User: The target is the Swim zinc finger domain protein from Sordariomycetes.

Target sequence: MPDLHIQRRKQESRLQCTPRRGVKSSKSKAHPSGAAHITTPRSALVPYLVPHAKSDPLIVHKRHPEHYDKWWITKDGSLRDGIGDPMQELPIEAVSPVMAIMEDWEDEIDTFWTAMRVVFHMPRQDDCCGSHIHVSGGHNTPFSLSQVKIIAFGVVLYEPLIQQLLMANRTNNRYCVANTMHSAQLSACRGNRRETARLIRNARNAGDLCGIMQDDRYVLWNFANTLPNKSGTIEFRGGRCLRGEVRTKRWIACTVSLVDAILRMNNIKRPGEVTLSHWTPDSLYAAVKKSARALDLRGSLPDDYRILNETQR

Starting minibinder: MDLSKKVFEDLKIPFNDENPIISVYTDDDKTLYIDFIGNGLILEVSAKKGKKPVVKVFDEKGKLLKEKEY

Predicted complex (target, then binder):
Amino acid sequence: MPDLHIQRRKQESRLQCTPRRGVKSSKSKAHPSGAAHITTPRSALVPYLVPHAKSDPLIVHKRHPEHYDKWWITKDGSLRDGIGDPMQELPIEAVSPVMAIMEDWEDEIDTFWTAMRVVFHMPRQDDCCGSHIHVSGGHNTPFSLSQVKIIAFGVVLYEPLIQQLLMANRTNNRYCVANTMHSAQLSACRGNRRETARLIRNARNAGDLCGIMQDDRYVLWNFANTLPNKSGTIEFRGGRCLRGEVRTKRWIACTVSLVDAILRMNNIKRPGEVTLSHWTPDSLYAAVKKSARALDLRGSLPDDYRILNETQR
Amino acid sequence: MDLSKKVFEDLKIPFNDENPIISVYTDDDKTLYIDFIGNGLILEVSAKKGKKPVVKVFDEKGKLLKEKEY
Repeated sequence: MPDLHIQRRKQESRLQCTPRRGVKSSKSKAHPSGAAHITTPRSALVPYLVPHAKSDPLIVHKRHPEHYDKWWITKDGSLRDGIGDPMQELPIEAVSPVMAIMEDWEDEIDTFWTAMRVVFHMPRQDDCCGSHIHVSGGHNTPFSLSQVKIIAFGVVLYEPLIQQLLMANRTNNRYCVANTMHSAQLSACRGNRRETARLIRNARNAGDLCGIMQDDRYVLWNFANTLPNKSGTIEFRGGRCLRGEVRTKRWIACTVSLVDAILRMNNIKRPGEVTLSHWTPDSLYAAVKKSARALDLRGSLPDDYRILNETQR
Repeated sequence: MDLSKKVFEDLKIPFNDENPIISVYTDDDKTLYIDFIGNGLILEVSAKKGKKPVVKVFDEKGKLLKEKEY
């Protein structure tokens, strides 16, 4: 008997908050798996109207720039290379609406996963799948340049600890390489915290800072959306494959709270006076949990950061 | 059990198009609809907080073939 499966690749969402609160964003994909006896893809495909269902013609197949208030599902051909039976596996990318942590974002996630689980069997684990989370300031407000600099330095400073939070297949994955390994400018600092702090502090605008942090978008922390006329978000690209609402909420809460924790540290004060407050993943995660309590996100986080990456059979 | 397997068994109609068209929308009542269009069928799942999800199957002319709550 054939099963229709969906493989997740990315899940993206944006959440809005004040400068003291993070904005959640998650991007994940799903694709099919299983055995098939399909005769032909009858794809009478595009365009097609659903006679008894309302359809918004602006959301059918492609993310539309005016519709950040809606879910988008697209196909992603790159997942076909890494999946089992392509006749039974559907490679999709799901992009969430922009969500605010002070609103019913958990209900949005729950409703999406309820719908998807009715129709699809989610594969156990897929090393080709990951998730992306965009974070912005409150009330759909872009981070200021000062805030972006603090976040940029903080994610570099704690990069070795942040890498230890990731699932193994996301650590320096070719699609989310550590910023200090990817960026020519950060690599040239050779881990010197004073040099890094000076480089970031002296950025004149978002363009300069983005060029410091990355050579392209295939980095752990993507700053390209902080440029003028972009969404004003910072994108975390190191998330694991998300197969359900619990893990989705955990990684959203973790990412948003990590950004908030970094903003509270304000480690970019003076060149050469950088002091690490955290030397272990446990210590960094304690700061994440403290920020999560302040943001009312603590209920979505496990006590132990290792649970973020646990595998279910 | 696997939700897709359960829906397949309940409907007795294989939905196994390798490349379906997918449409997502939300109505004014905050009901989420996801349509999977392929093999001459439209499989629509609807979900809303506090209600059981519903699956409907239509033929390509829009005739309702099956409907079930989950």

Expert: All structures and binding outcomes here are computed predictions, not measurements.

User: How does Glu44Arg, in the binder's third strand, change affinity?

Expert: It probably leaves it unchanged. Neither side chain holds a target contact, which may be why reversing the charge matters little. The starting design remains the incumbent.

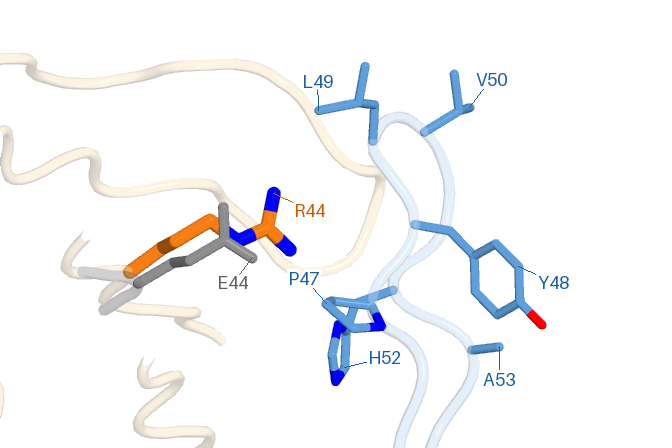
Glu44Arg, with the old side chain gray, the new one orange, and target residues including Tyr48 and His52 blue. These views use one predicted model apiece and draw its polar contacts as dashes; the discussion ignores those that don't recur across predictions.

User: Can you tell me whether Leu3Ile, in the first helix, damages the interface?

Expert: No, binding is predicted to hold. Isoleucine rests against target Phe120, which leucine only grazes, but that brings no clear advantage. The incumbent stays.

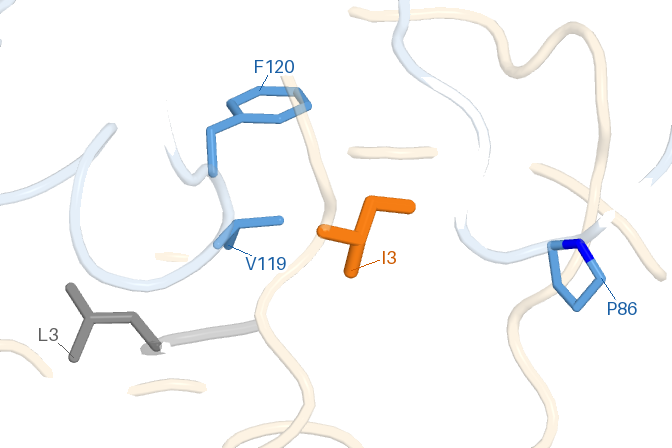
Leu3Ile near target Val119 and Phe120, with the old binder overlaid on the new pose.

User: Does Glu44Asp leave binding intact?

Expert: Yes, essentially untouched in the model. The shorter acid also lacks a steady target partner and is not kept.

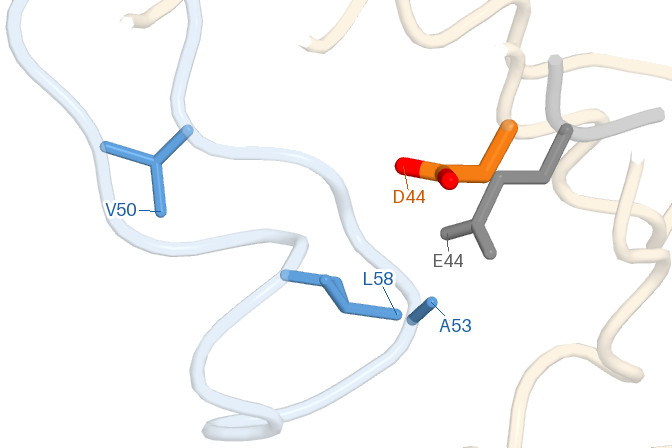
Glu44Asp with target Val50, Ala53 and Leu58.

User: What does Glu44Asn do to affinity?

Expert: Predicted affinity stays level, so the incumbent stands. The neutral amide finds no lasting contact either, suggesting that this position is indifferent to charge.

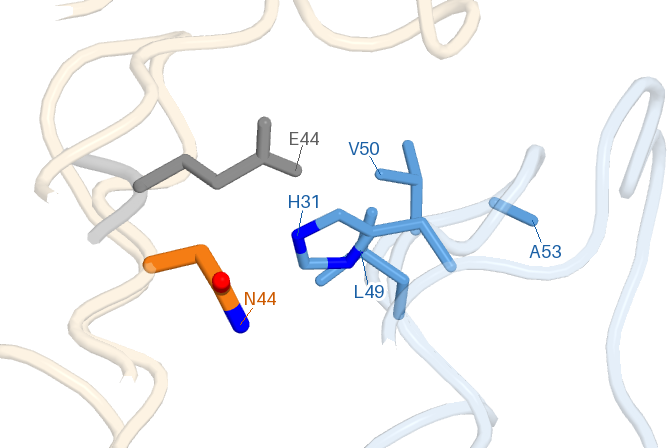
Glu44Asn with target Leu49, Val50 and Ala53.

User: Does Phe58Tyr, in the fourth strand, harm the interface?

Expert: No, modelled binding holds. With or without the hydroxyl, the ring does not consistently engage the target. The swap is set aside.

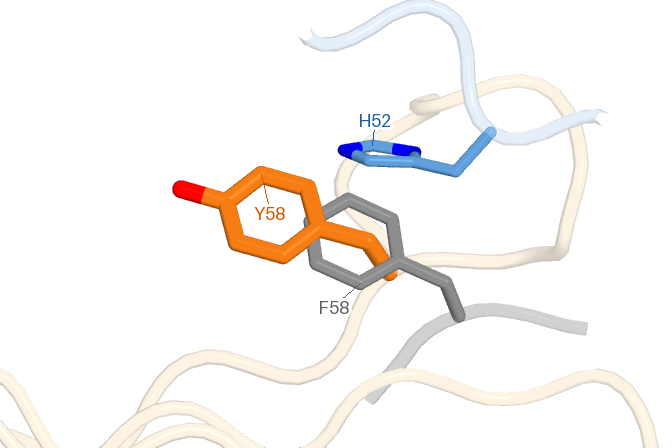
Phe58Tyr with target His52.

User: Is binding preserved with Phe8Tyr, in the first helix?

Expert: Yes, and it is predicted to improve, making this candidate the incumbent. The pose shifts, but neither ring touches the target steadily, so the contacts do not explain the gain.

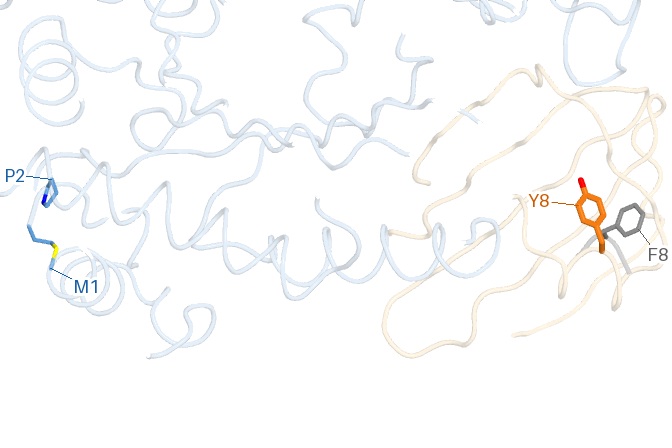
Phe8Tyr with target Met1 and Pro2.

User: How does Met1Thr, at the binder's amino terminus, affect affinity?

Expert: It is expected to stay about the same, and the incumbent remains. Methionine lies against target Phe120 and Met122 and shares a backbone hydrogen bond with target Leu90. The smaller threonine merely brushes target His121, so those terminal contacts appear dispensable.

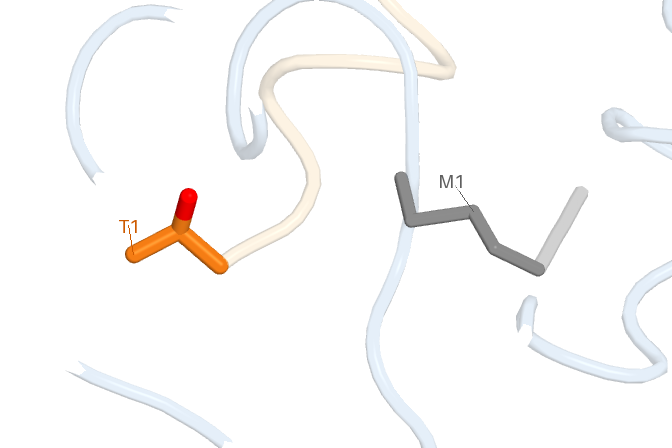
Met1Thr, with the old binder overlaid on the new pose and no target residue near enough to draw.

User: Would Ile22Gln in the first strand, together with Lys49Arg in a loop, damage the interface?

Expert: Yes, predicted binding suffers, and both are dropped. In the incumbent, Ile22 meets target Ile73, and Lys49 forms a salt bridge with target Asp107. The candidate cannot be placed reliably. Polar glutamine may spoil a hydrophobic contact, whereas arginine retains the charge, but their effects cannot be separated.

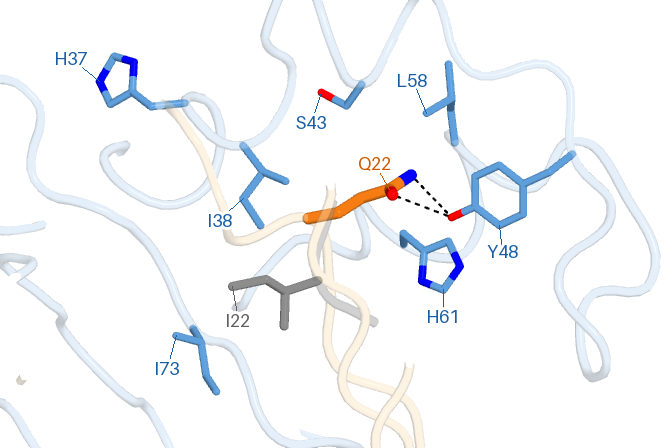
Ile22Gln with target residues including Leu58, His61 and Ile73.

User: Does Phe36Ile, in the second strand, leave binding intact?

Expert: Yes, and predicted binding improves greatly. Ile36 joins Tyr8 in the incumbent. Both phenylalanine and isoleucine sit against target Val119 and Phe120, and some contacts elsewhere disappear as the pose shifts. The smaller, branched side chain may fit this hydrophobic patch more comfortably, though the contacts alone do not account for the gain.

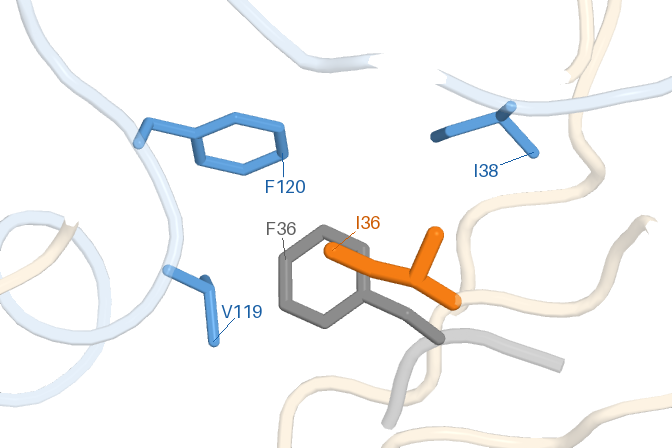
Phe36Ile with target Ile38, Val119 and Phe120.

User: How do Ile37Phe and Gly38Asn, further along that strand, change affinity?

Expert: They are predicted to lower it sharply, so the incumbent stays. Neither original residue has a stable target contact, and the candidate's placement is uncertain. Added bulk might disturb the strand, but neither swap can be singled out.

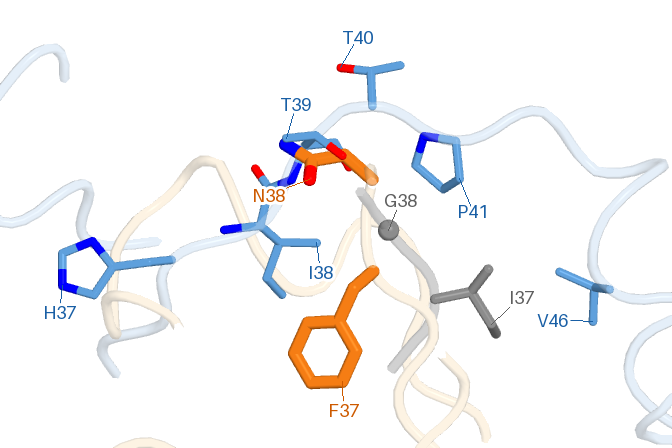
Ile37Phe and Gly38Asn overlaid on the earlier pose, near target His37, Ile38 and Thr39.

User: Can you tell me whether the loop swaps Phe15Leu and Glu18Pro hurt the interface?

Expert: No, they are expected to benefit binding, and both enter the incumbent. Leu15 lightly touches target Met87, where phenylalanine had no steady partner, while Pro18 gives up glutamate's faint contact with target Leu90. The binder adopts a different pose. Proline restricts the backbone and could reshape the loop, but the credit belongs to the pair.

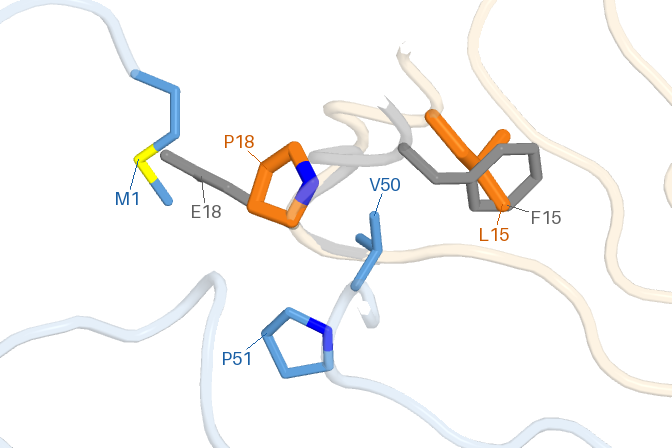
Phe15Leu and Glu18Pro near target Met1, Val50 and Pro51, with the old binder overlaid on the new pose.

User: Does binding stay intact with Val7Leu, in the first helix?

Expert: No, modelled binding weakens, so valine stays. It nestles against target Val118, whereas leucine only skims target Val118 and Val119. Binder Leu3 and Ser4 also lose packing, despite new contacts from Ser4's backbone and binder Tyr70. The longer side chain may nudge the helix out of its seat.

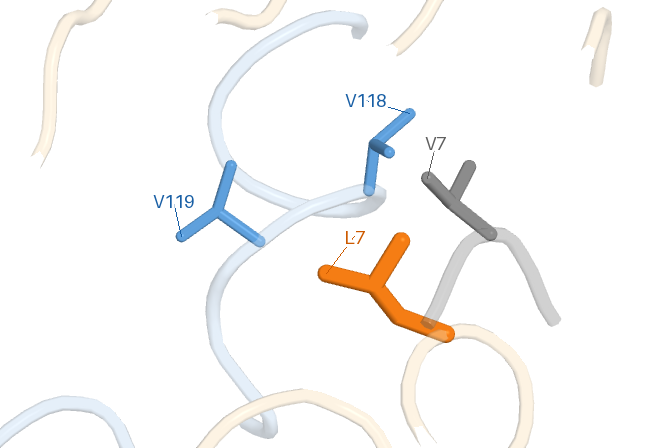
Val7Leu with target Val118 and Val119.

User: What happens to affinity with Tyr8Phe plus Ile21Asp, the latter in the first strand?

Expert: It is predicted to fall, and the incumbent stands. In the incumbent's pose, Tyr8 now leans on target Val119 and Ile21 on target Pro57. The candidate sits differently, with Phe8 disengaged and Asp21 just reaching target Lys75. Losing either nonpolar contact could contribute.

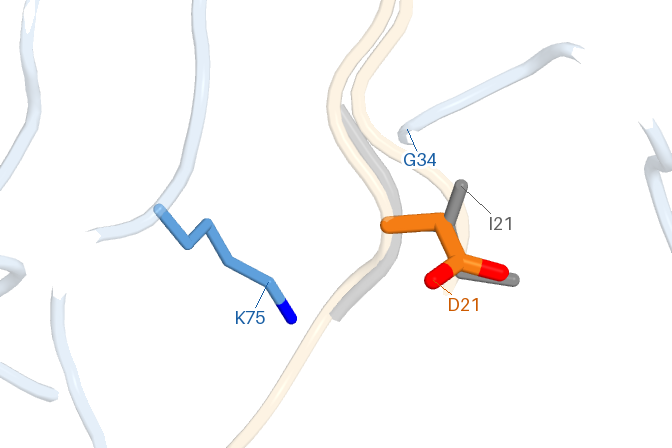
Ile21Asp near target Gly34 and Lys75, with the old binder overlaid on the new pose.

User: Would Tyr8Arg with the loop swap Pro53Val damage the interface?

Expert: Yes, predicted binding suffers badly, and neither is kept. The pose changes, and Arg8 loses tyrosine's contact with target Val119. Val53 retains proline's contact with target Val118 but not with target Thr114. A charge beside a hydrophobic patch, a looser loop, or both may be responsible.

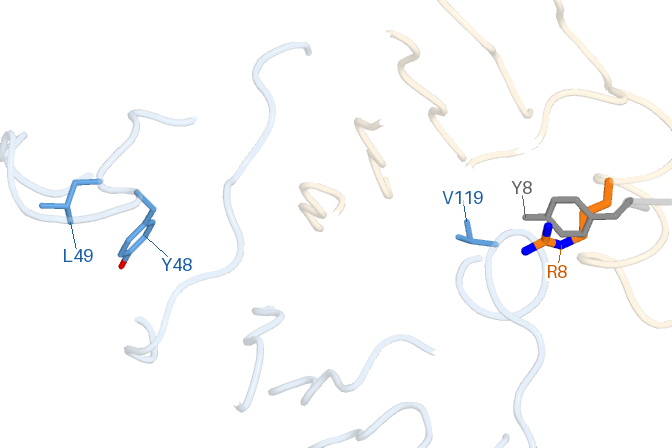
Tyr8Arg with target Tyr48, Leu49 and Val119.

User: Do Ser4Leu and Val7Phe, both in the first helix, leave binding intact?

Expert: No, they severely impair it in the model, so the incumbent remains. Binder Ser4 hydrogen-bonds to the target backbone at Arg117 and His121 and tucks against target Val119 and Phe120, while binder Val7 meets target Val118. Both replacements lose these contacts in a different pose, suggesting there is little room for bulk here.

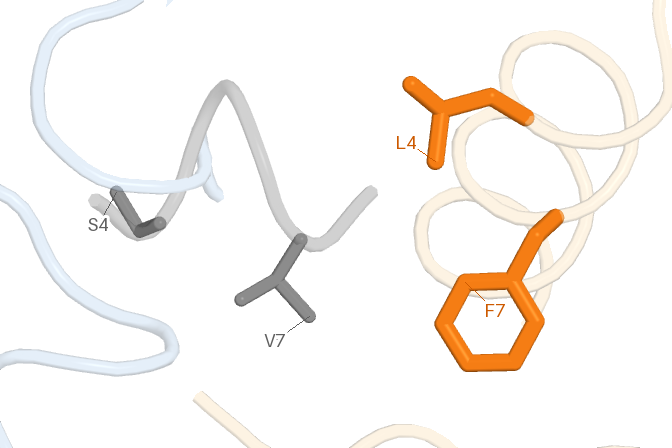
Ser4Leu and Val7Phe, with the old binder overlaid on the new pose and no target residue near enough to draw.

User: Which design comes out best overall?

Expert: The one carrying Phe8Tyr, Phe15Leu, Glu18Pro and Phe36Ile. It is predicted to bind far better than the start, with a confidently modelled interface.

Its sequence: MDLSKKVYEDLKIPLNDPNPIISVYTDDDKTLYIDIIGNGLILEVSAKKGKKPVVKVFDEKGKLLKEKEY

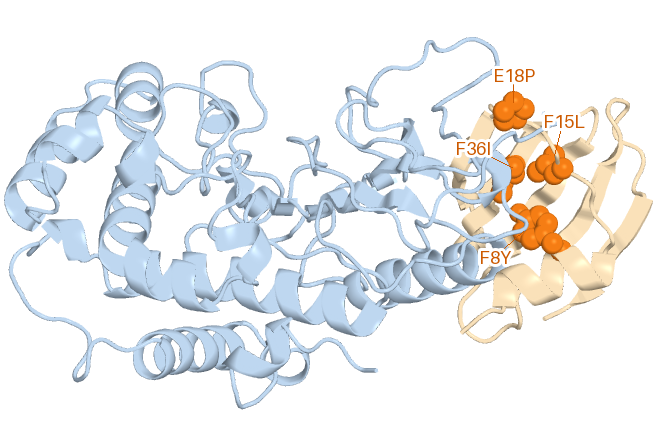
The final complex, with the target pale blue, the binder pale orange and side chains that differ from the start as orange spheres.

User: What does this target want from a binder?

Expert: The predictions favor a hydrophobic face over the target's helical stretch from Phe112 to Val119 and the adjoining Phe120. Binder Leu32, Ile34, Ile36, Val45, Ala47 and Pro53 supply it, with isoleucine strongly preferred to phenylalanine at 36. Binder Ile22 and Val24 cover target Ile73, and the binder's positive Lys49 pairs with target Asp107.

On the binder's first helix, they favor small, hydrogen-bonding Ser4, compact Val7 and aromatic Tyr8, with Leu15 and Pro18 together in the following loop. Binder positions 1, 3, 44 and 58 tolerate the swaps tried.

They argue against enlarging binder position 7. On the less certain evidence of paired swaps, they also disfavor bulk at 4, 37 and 38, polar side chains at 21 and 22, and arginine at 8 alongside valine at 53.